Researcher: The target is a PepSY domain-containing protein from Bradyrhizobium: MNPHALIHKLAAFKGWQLIKAIDDIKSIVEPLGYSVNVTGGLVNVGSIDNEPTRLNVRIDADSIIKSFSIG

The starting antibody Fv, numbered sequentially along each chain, is: VH: QVHLVQSGSELKKPGASVKVSCKASGYTFTKKIMKWVRQAPGQGLEWMGWIDPKLGLPAYAQGFTGRFVFSLDTSVDTAFLEISSLKTEDTGIYYCATGEGNIDDEDGDYVFRLEVWGRGTLVTVSS VL: QSVLTQPPSASGTPGQSVNISCSGSSSNIGKPHVYWYQQLPGTAPKLLIYRNNQRPSGVPDRFSGSKSDTSASLAISGLRSEDEADYYCATVDIFLGVVLFGGGTKLTVL

Modelled complex:
């Protein structure tokens, strides 16, 4: 699947509490060969690398999903 | 204000092709997902899929992965639906639709929310 | 048959309230959002409700949405003759990446 198409599909989870959505997100992307990485909130990412099969899920301090990126 | 103008009705024979246009105005064309919905005569609404106008990348619902092609001309802010090898069951009204939300807006449902609709294009396929 | 089940028809008299139901499952109605569309005779659909219970600008507050884990409801209070239309619920099948529409409910105002 094209990475842009995947990100648009996952955008429906924006505004969800992470814990309510994470299993569904994994079920969608792990069969496609992506790993899931959570960033933001209290999670320190620290990394500037670009992994083409890593889905980044950014959350806020209340663990609300804000955005998705691949890299 | 966001506005979509669709091309006029088409009368076709089975086996022909048709290309329906949807001209957008009132927004930056590349910032909003364009969606397509079909309604067969006397029937409900059926999701066909969408196209990302920035990259020209379509996504089709399962029943629409063959003879249906979404495309764009960003120089005239127009989306197209092309149907090849027309069948009588393709008869229906074809709507384009978009939303007030832009790609990457925080509320997230911009891909699937159908806020602004064209008036529809009737395609009649009959021998 | 649609995955989202709506009654094929509903009716009410002017000034009354009516509810239009939409039955599904926790995998569709429970996720991620429910939408409602009004289609007046001979016209394109119009968005009435998005994100379960939000109204776009220009939709009167007599239209309201609610949902549970497996069903959704559109409530119309102060019913008017111009409310006579077809009403569709919709949700997203996130695994397929598509919108699912209910089969529609024809509302008659008597």
């Amino acid at each position: 699947m094209n990475p842009h198409a995947l990100i648009h599909k996952l955008a429906a989870f924006k505004g969800w509490q992470l814990i309510k959505a994470i299993d569904d997100i994994k079920s969608i992307v792990e069969p496609l060969g992506y790993s899931v990485n959570v960033t933001g909130g209290l999670v320190n990412v620290g990394s500037i690398d670009n992994e083409p099969t890593r889905l980044n899920v950014r959350i806020d301090a209340d663990s609300i999903i804000k955005s998705f990126s691949i890299g | 204000q966001v506005h979509l103008v669709q091309s006029g009705s088409e009368l076709k024979k089975p086996g022909a092709s048709v290309k329906v246009s949807c001209k957008a105005s009132g927004y930056t064309f590349t910032k909003k997902i364009m969606k397509w919905v079909r309604q067969a005569p006397g029937q409900g609404l059926e999701w066909m899929g969408w196209i990302d106008p920035k990259l020209g990348l379509p996504a089709y619902a399962q029943g629409f992965t063959g003879r249906f092609v979404f495309s764009l001309d960003t120089s005239v802010d127009t989306a197209f639906l092309e149907i090849s090898s027309l069948k009588t069951e393709d008869t229906g009204i074809y709507y384009c639709a978009t939303g007030e939300g832009n790609i990457d807006d925080e509320d997230g449902d911009y891909v699937f929310r159908l806020e602004v609709w064209g008036r529809g294009t009737l395609v009649t396929v009959s021998s | 048959q649609s995955v989202l089940t709506q009654p094929p028809s509903a009716s009410g008299t002017p000034g009354q309230s009516v509810n239009i139901s939409c039955s599904g499952s926790s995998s569709n109605i429970g996720k991620p959002h429910v939408y409602w569309y009004q289609q007046l005779p001979g016209t394109a659909p119009k968005l009435l409700i998005y994100r379960n219970n939000q109204r776009p600008s220009g939709v009167p507050d007599r239209f309201s949405g609610s949902k549970s884990d497996t069903s959704a409801s559109l409530a119309i209070s102060g019913l008017r003759s111009e409310d006579e239309a077809d009403y569709y619920c919709a949700t997203v099948d996130i695994f397929l990446g598509v919108v699912l529409f209910g089969g529609g409910t024809k509302l008659t105002v008597l």

Modeller: All structures and binding effects here are computed from models, not measured.

Researcher: What does heavy F112V do?

Modeller: It is predicted to be deleterious. F112, in CDR-H3, rests against A12 on a target helix. Valine may be too short to fill that space, though the variant has no reliable pose to confirm this. The starting design remains the baseline.

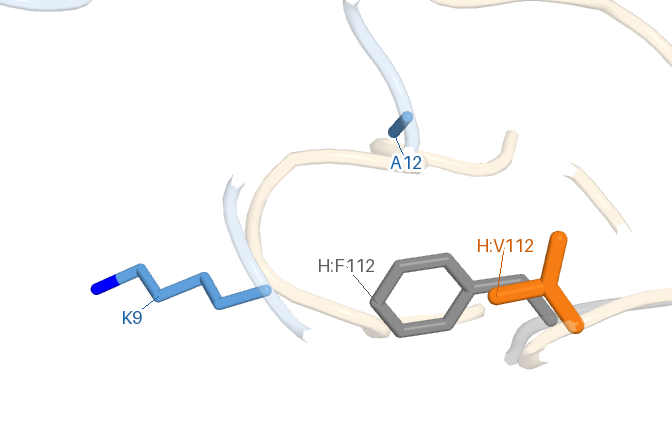
Heavy F112V overlaid on the baseline pose near target K9 and A12, with the old side chain gray, the new one orange and target residues blue. In every panel, a dashed line is a polar contact in that particular model; the text counts only contacts that most of the models share.

Researcher: And heavy D52S with L55I, in CDR-H2?

Modeller: The pair is predicted to destabilize the complex, so it is dropped. D52 hydrogen-bonds to target H8 and lies against it, while L55 touches target H4. Serine may not reach H8, and isoleucine branches closer to the backbone than leucine. The new pose is uncertain, and neither mutation can be singled out.

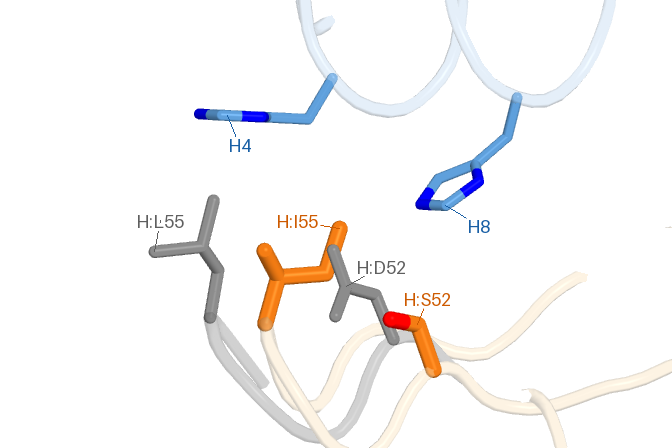
Heavy D52S and L55I with target H4 and H8.

Researcher: How does light P32S fare?

Modeller: It is predicted to be damaging and is not kept. P32, in CDR-L1, sits against target A12 and W16. No dependable pose emerges, but a small polar serine plausibly lacks both proline's nonpolar surface and its restraint on the loop.

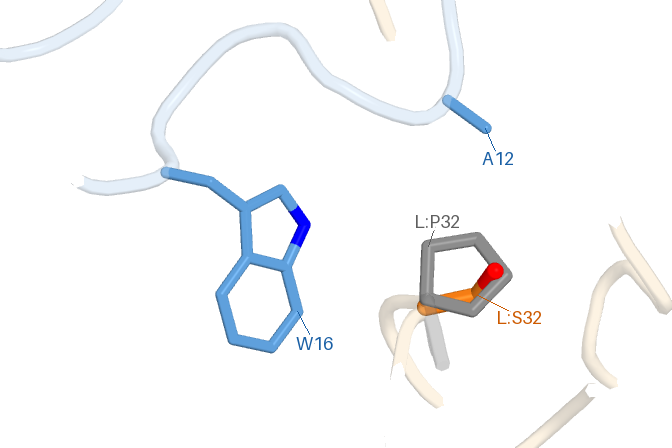
Light P32S with target A12 and W16.

Researcher: What about heavy E106D?

Modeller: This is predicted to be beneficial and becomes the baseline. In CDR-H3, E106 forms a salt bridge with K66 on a target strand. The shorter aspartate gives that up and only grazes target K14, while heavy D104 gains a backbone hydrogen bond to K14. The loop may settle better, although these contacts do not fully explain the gain.

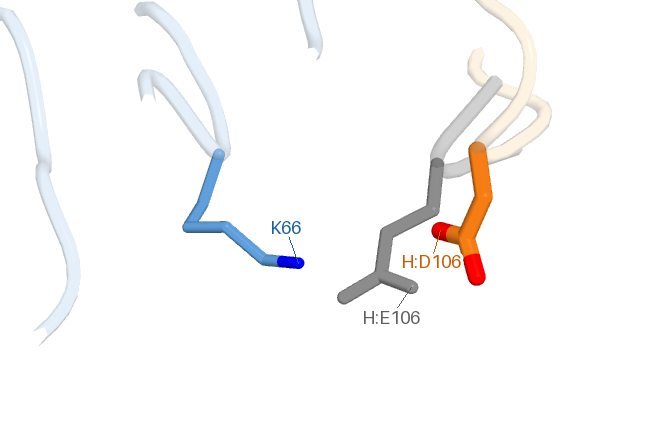
Heavy E106D with target K66.

Researcher: What happens with heavy Y110W?

Modeller: The prediction is strongly deleterious, so tyrosine stays. Y110, in CDR-H3, hydrogen-bonds to target H8 and nestles against H8 and A11. Tryptophan is bulkier and has no hydroxyl, so it probably cannot reproduce that fit. The variant cannot be placed with confidence.

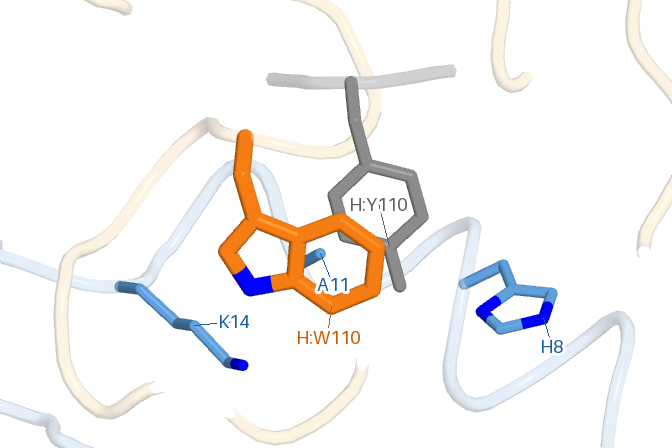
Heavy Y110W with target H8, A11 and K14.

Researcher: And light F95W with G97Q, in CDR-L3?

Modeller: Together they are predicted to destabilize the complex severely, and both are discarded. F95 makes a backbone hydrogen bond to target K9 and leans on target I28, while G97 just brushes K9. Added bulk could crowd the loop, or losing glycine could distort it. Without a trustworthy pose or separate variants, the cause stays open.

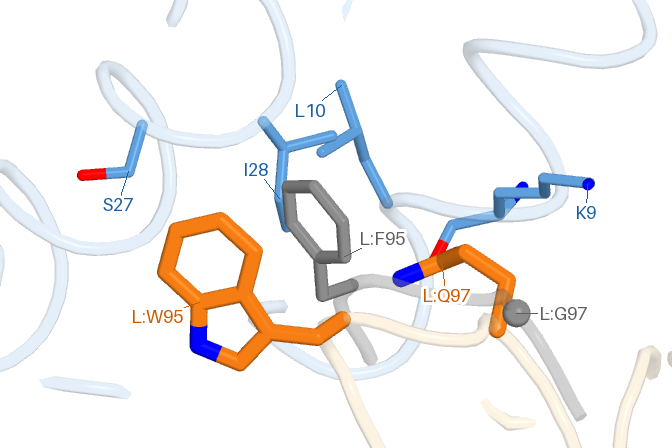
Light F95W and G97Q with target K9, L10, S27 and I28.

Researcher: What is the effect of heavy G108E?

Modeller: It is predicted to be advantageous and joins E106D in the baseline. This CDR-H3 glycine has a backbone-to-backbone hydrogen bond with target A12, whereas glutamate only skims target A11 and K14. Elsewhere, heavy D106 gains a salt bridge with target R58 and contact with K66, and heavy I33 gains contact with target H8. The benefit may come from repositioning the acidic loop against the target's basic residues.

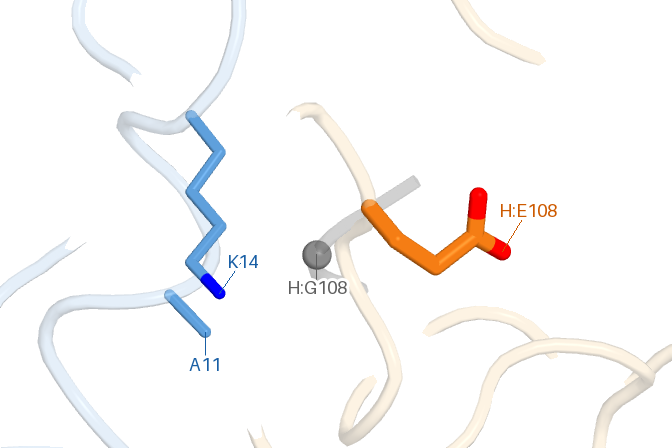
Heavy G108E with target A11 and K14.

Researcher: How about heavy D109W with Y110N?

Modeller: That design is predicted to be highly damaging and is set aside. D109 lies against target A11 and A12, where tryptophan might be too large. Asparagine at 110 removes the ring that covers target H8 and A11. The resulting pose is unreliable, and either mutation could be responsible.

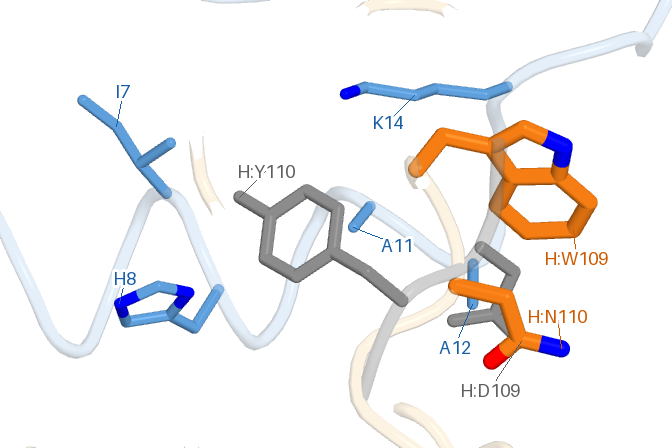
Heavy D109W and Y110N with target I7, H8, A11, A12 and K14.

Researcher: And heavy Y110F?

Modeller: It is predicted to be strongly deleterious, leaving the baseline unchanged. Phenylalanine still covers target H8 and A11 but cannot hydrogen-bond to H8. Heavy I33 also loses H8, and heavy D109 loses target A11 and A12. Since only a hydroxyl is removed, that group probably helps hold the surrounding interface in place.

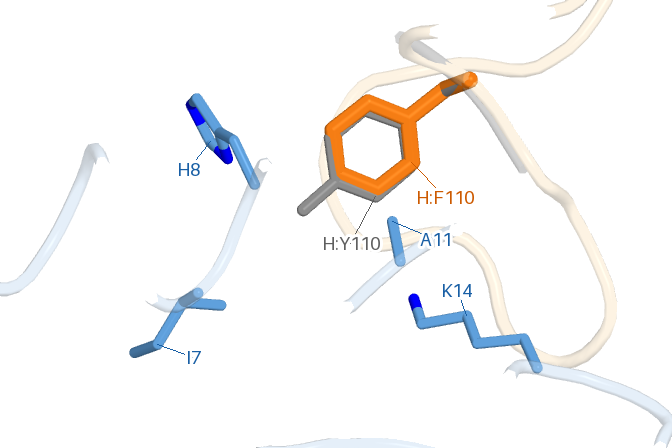
Heavy Y110F with target I7, H8, A11 and K14.

Researcher: What does heavy Y110R give?

Modeller: A large destabilization is predicted, so it is rejected. Arginine can donate hydrogen bonds, but it is flexible and brings positive charge near target H8 and K14. No convincing pose is found. Taken together, the variants suggest this site needs both tyrosine's ring and its hydroxyl.

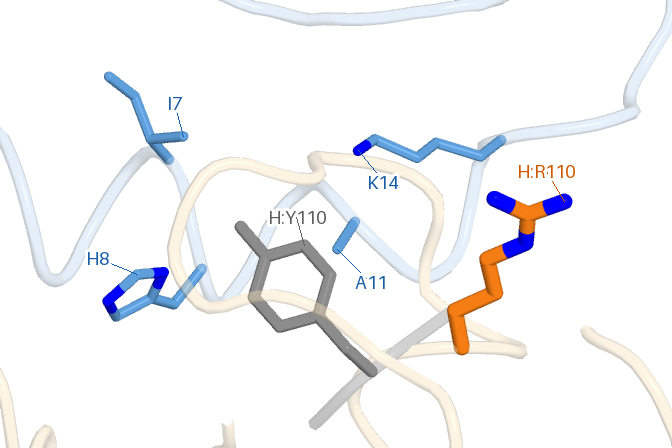
Heavy Y110R overlaid on the baseline pose near target I7, H8, A11 and K14.

Researcher: What about heavy D106R with D109E?

Modeller: The combination is predicted to be very damaging and is not adopted. D106 pairs with target R58 and touches K66, so arginine would plausibly turn attraction into repulsion. D109E keeps its charge but lengthens a side chain lying against target A11 and A12. The pose is uncertain, and the two effects cannot be separated.

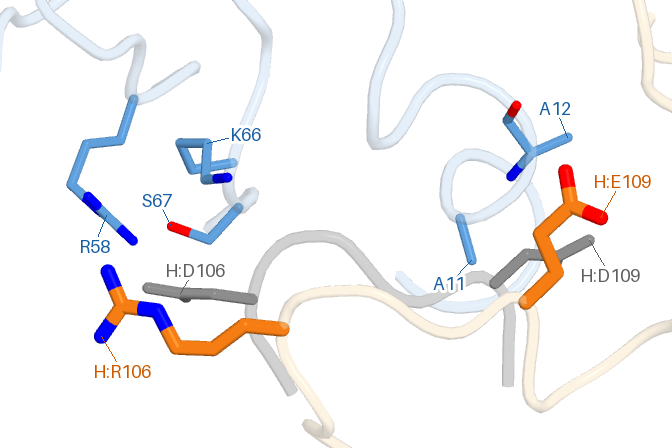
Heavy D106R and D109E with target A11, A12, R58, K66 and S67.

Researcher: How does heavy D107Y do?

Modeller: It is predicted to destabilize the complex greatly, so aspartate stays. D107, in CDR-H3, lies against target K66 and forms a salt bridge with it. A bulky, neutral tyrosine cannot supply that charge pairing, which may explain the loss, although its own placement is unresolved.

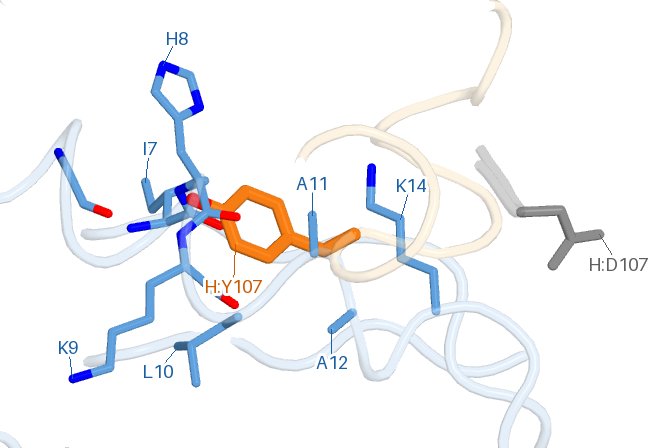
Heavy D107Y overlaid on the baseline pose near target residues including H8, A11, A12 and K14.

Researcher: And heavy L55E with F112Y?

Modeller: This pair is predicted to be beneficial, and both enter the baseline. E55 touches target H4 as leucine does. In the preceding baseline F112 contacts target K9 and A12; tyrosine keeps A12 and hydrogen-bonds to the K9 backbone. Heavy D107 gains a backbone-to-backbone hydrogen bond with target K66, and light K31 gains contact with target W16. Meanwhile heavy D106 loses K66, and heavy D109 loses A11 and A12. The added hydroxyl is a plausible contributor, but neither mutation is tested alone.

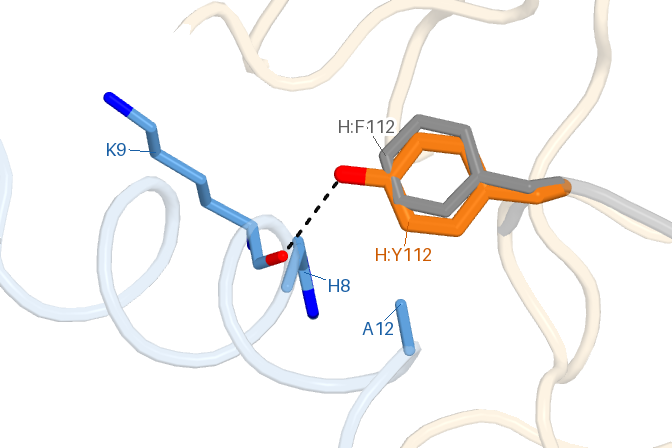
Heavy F112Y with target H8, K9 and A12.

Researcher: What comes of light P32G with V92I?

Modeller: The design is predicted to be deleterious and is not carried forward. P32 now rests on target W16, and V92, in CDR-L3, on target A12. Neither replacement keeps a stable contact. Glycine removes the proline ring and isoleucine may fit less neatly, but their shares are unclear from this pair.

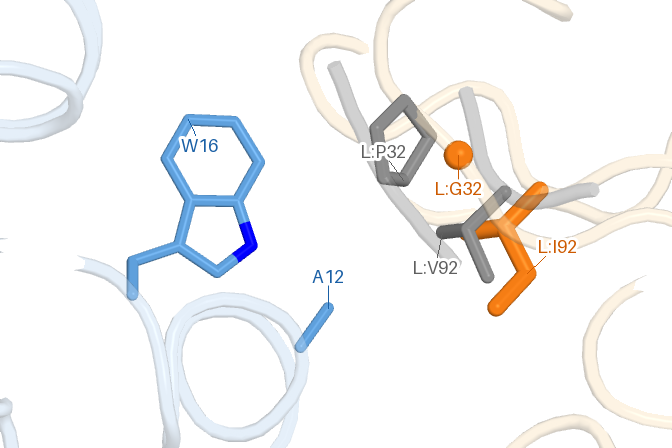
Light P32G and V92I with target A12 and W16.

Researcher: How about heavy E100L with N102D?

Modeller: They are predicted to be roughly neutral, so the baseline stands. Neither CDR-H3 position has lasting contact with the target before or after, which probably explains why changing their chemistry matters little.

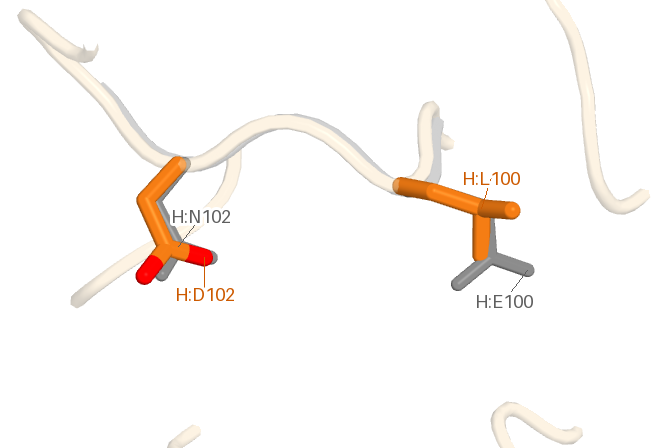
Heavy E100L and N102D, with no target residue close enough to draw.

Researcher: And heavy N102D alone?

Modeller: It is predicted to be tolerated, with no real gain, and is not kept. Neither asparagine nor aspartate engages the target steadily. Extra negative charge seems to offer little without a partner in reach.

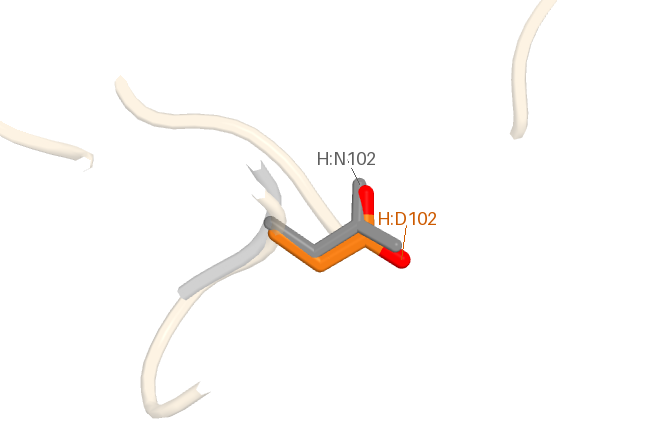
Heavy N102D, with no target residue close enough to draw.

Researcher: What about light P32G alone?

Modeller: The predicted effect is severely damaging, so proline stays. Glycine loses target W16, heavy D107 loses its backbone hydrogen bond and packing with target K66, and light I94 loses target D24. New contacts from heavy I103 to target H8 and light I94 to target A12 apparently do not compensate. As with serine, losing proline's surface and rigidity is a likely cause. The penalty is milder alongside V92I, which the contacts do not explain.

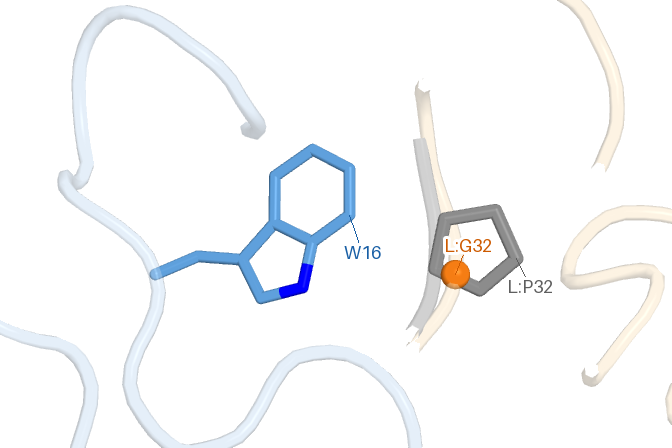
Light P32G with target W16.

Researcher: Which design is best overall?

Modeller: The one carrying heavy L55E, E106D, G108E and F112Y. It is predicted to bind far better than the start, with moderate confidence in the modelled interface. Its sequence is: VH: QVHLVQSGSELKKPGASVKVSCKASGYTFTKKIMKWVRQAPGQGLEWMGWIDPKEGLPAYAQGFTGRFVFSLDTSVDTAFLEISSLKTEDTGIYYCATGEGNIDDDDEDYVYRLEVWGRGTLVTVSS VL: QSVLTQPPSASGTPGQSVNISCSGSSSNIGKPHVYWYQQLPGTAPKLLIYRNNQRPSGVPDRFSGSKSDTSASLAISGLRSEDEADYYCATVDIFLGVVLFGGGTKLTVL

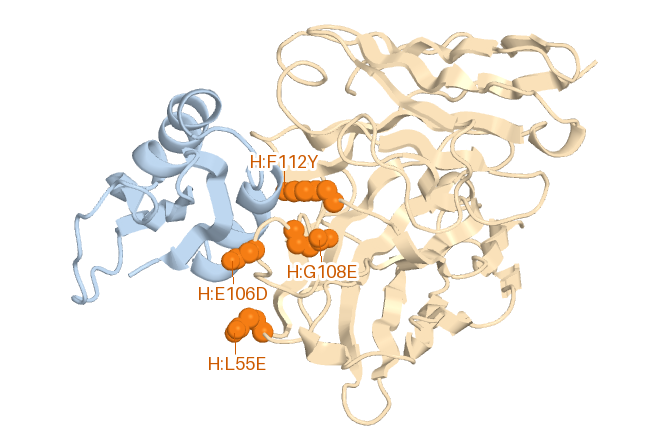
The final complex, with the target pale blue, the binder pale orange and side chains that differ from the start as orange spheres.

Researcher: What does this target want from a binder?

Modeller: The predictions favor a close fit around target H8, with heavy I33, W50 and V111 packing there and heavy D52 and Y110 hydrogen-bonding to it. Position 110 favors tyrosine over every alternative tried. Heavy 112 appears to suit an aromatic ring against target A12, with tyrosine also reaching the K9 backbone.

Target R58 and K66 favor short acidic partners at heavy 106 and 107, with glutamate preferred over glycine at neighbouring 108. On the light chain, the models favor proline at 32 against target W16, and they retain K31 paired with target D24 and the hydrophobic I94 and F95 against target F13 and I28.

They argue against removing the heavy Y110 hydroxyl, shrinking heavy 112 or replacing light P32. Putting bulk or positive charge in place of the acidic heavy 106, 107 and 109, or enlarging light 95 and 97 together, also looks unfavorable, though much of that evidence comes from paired mutations.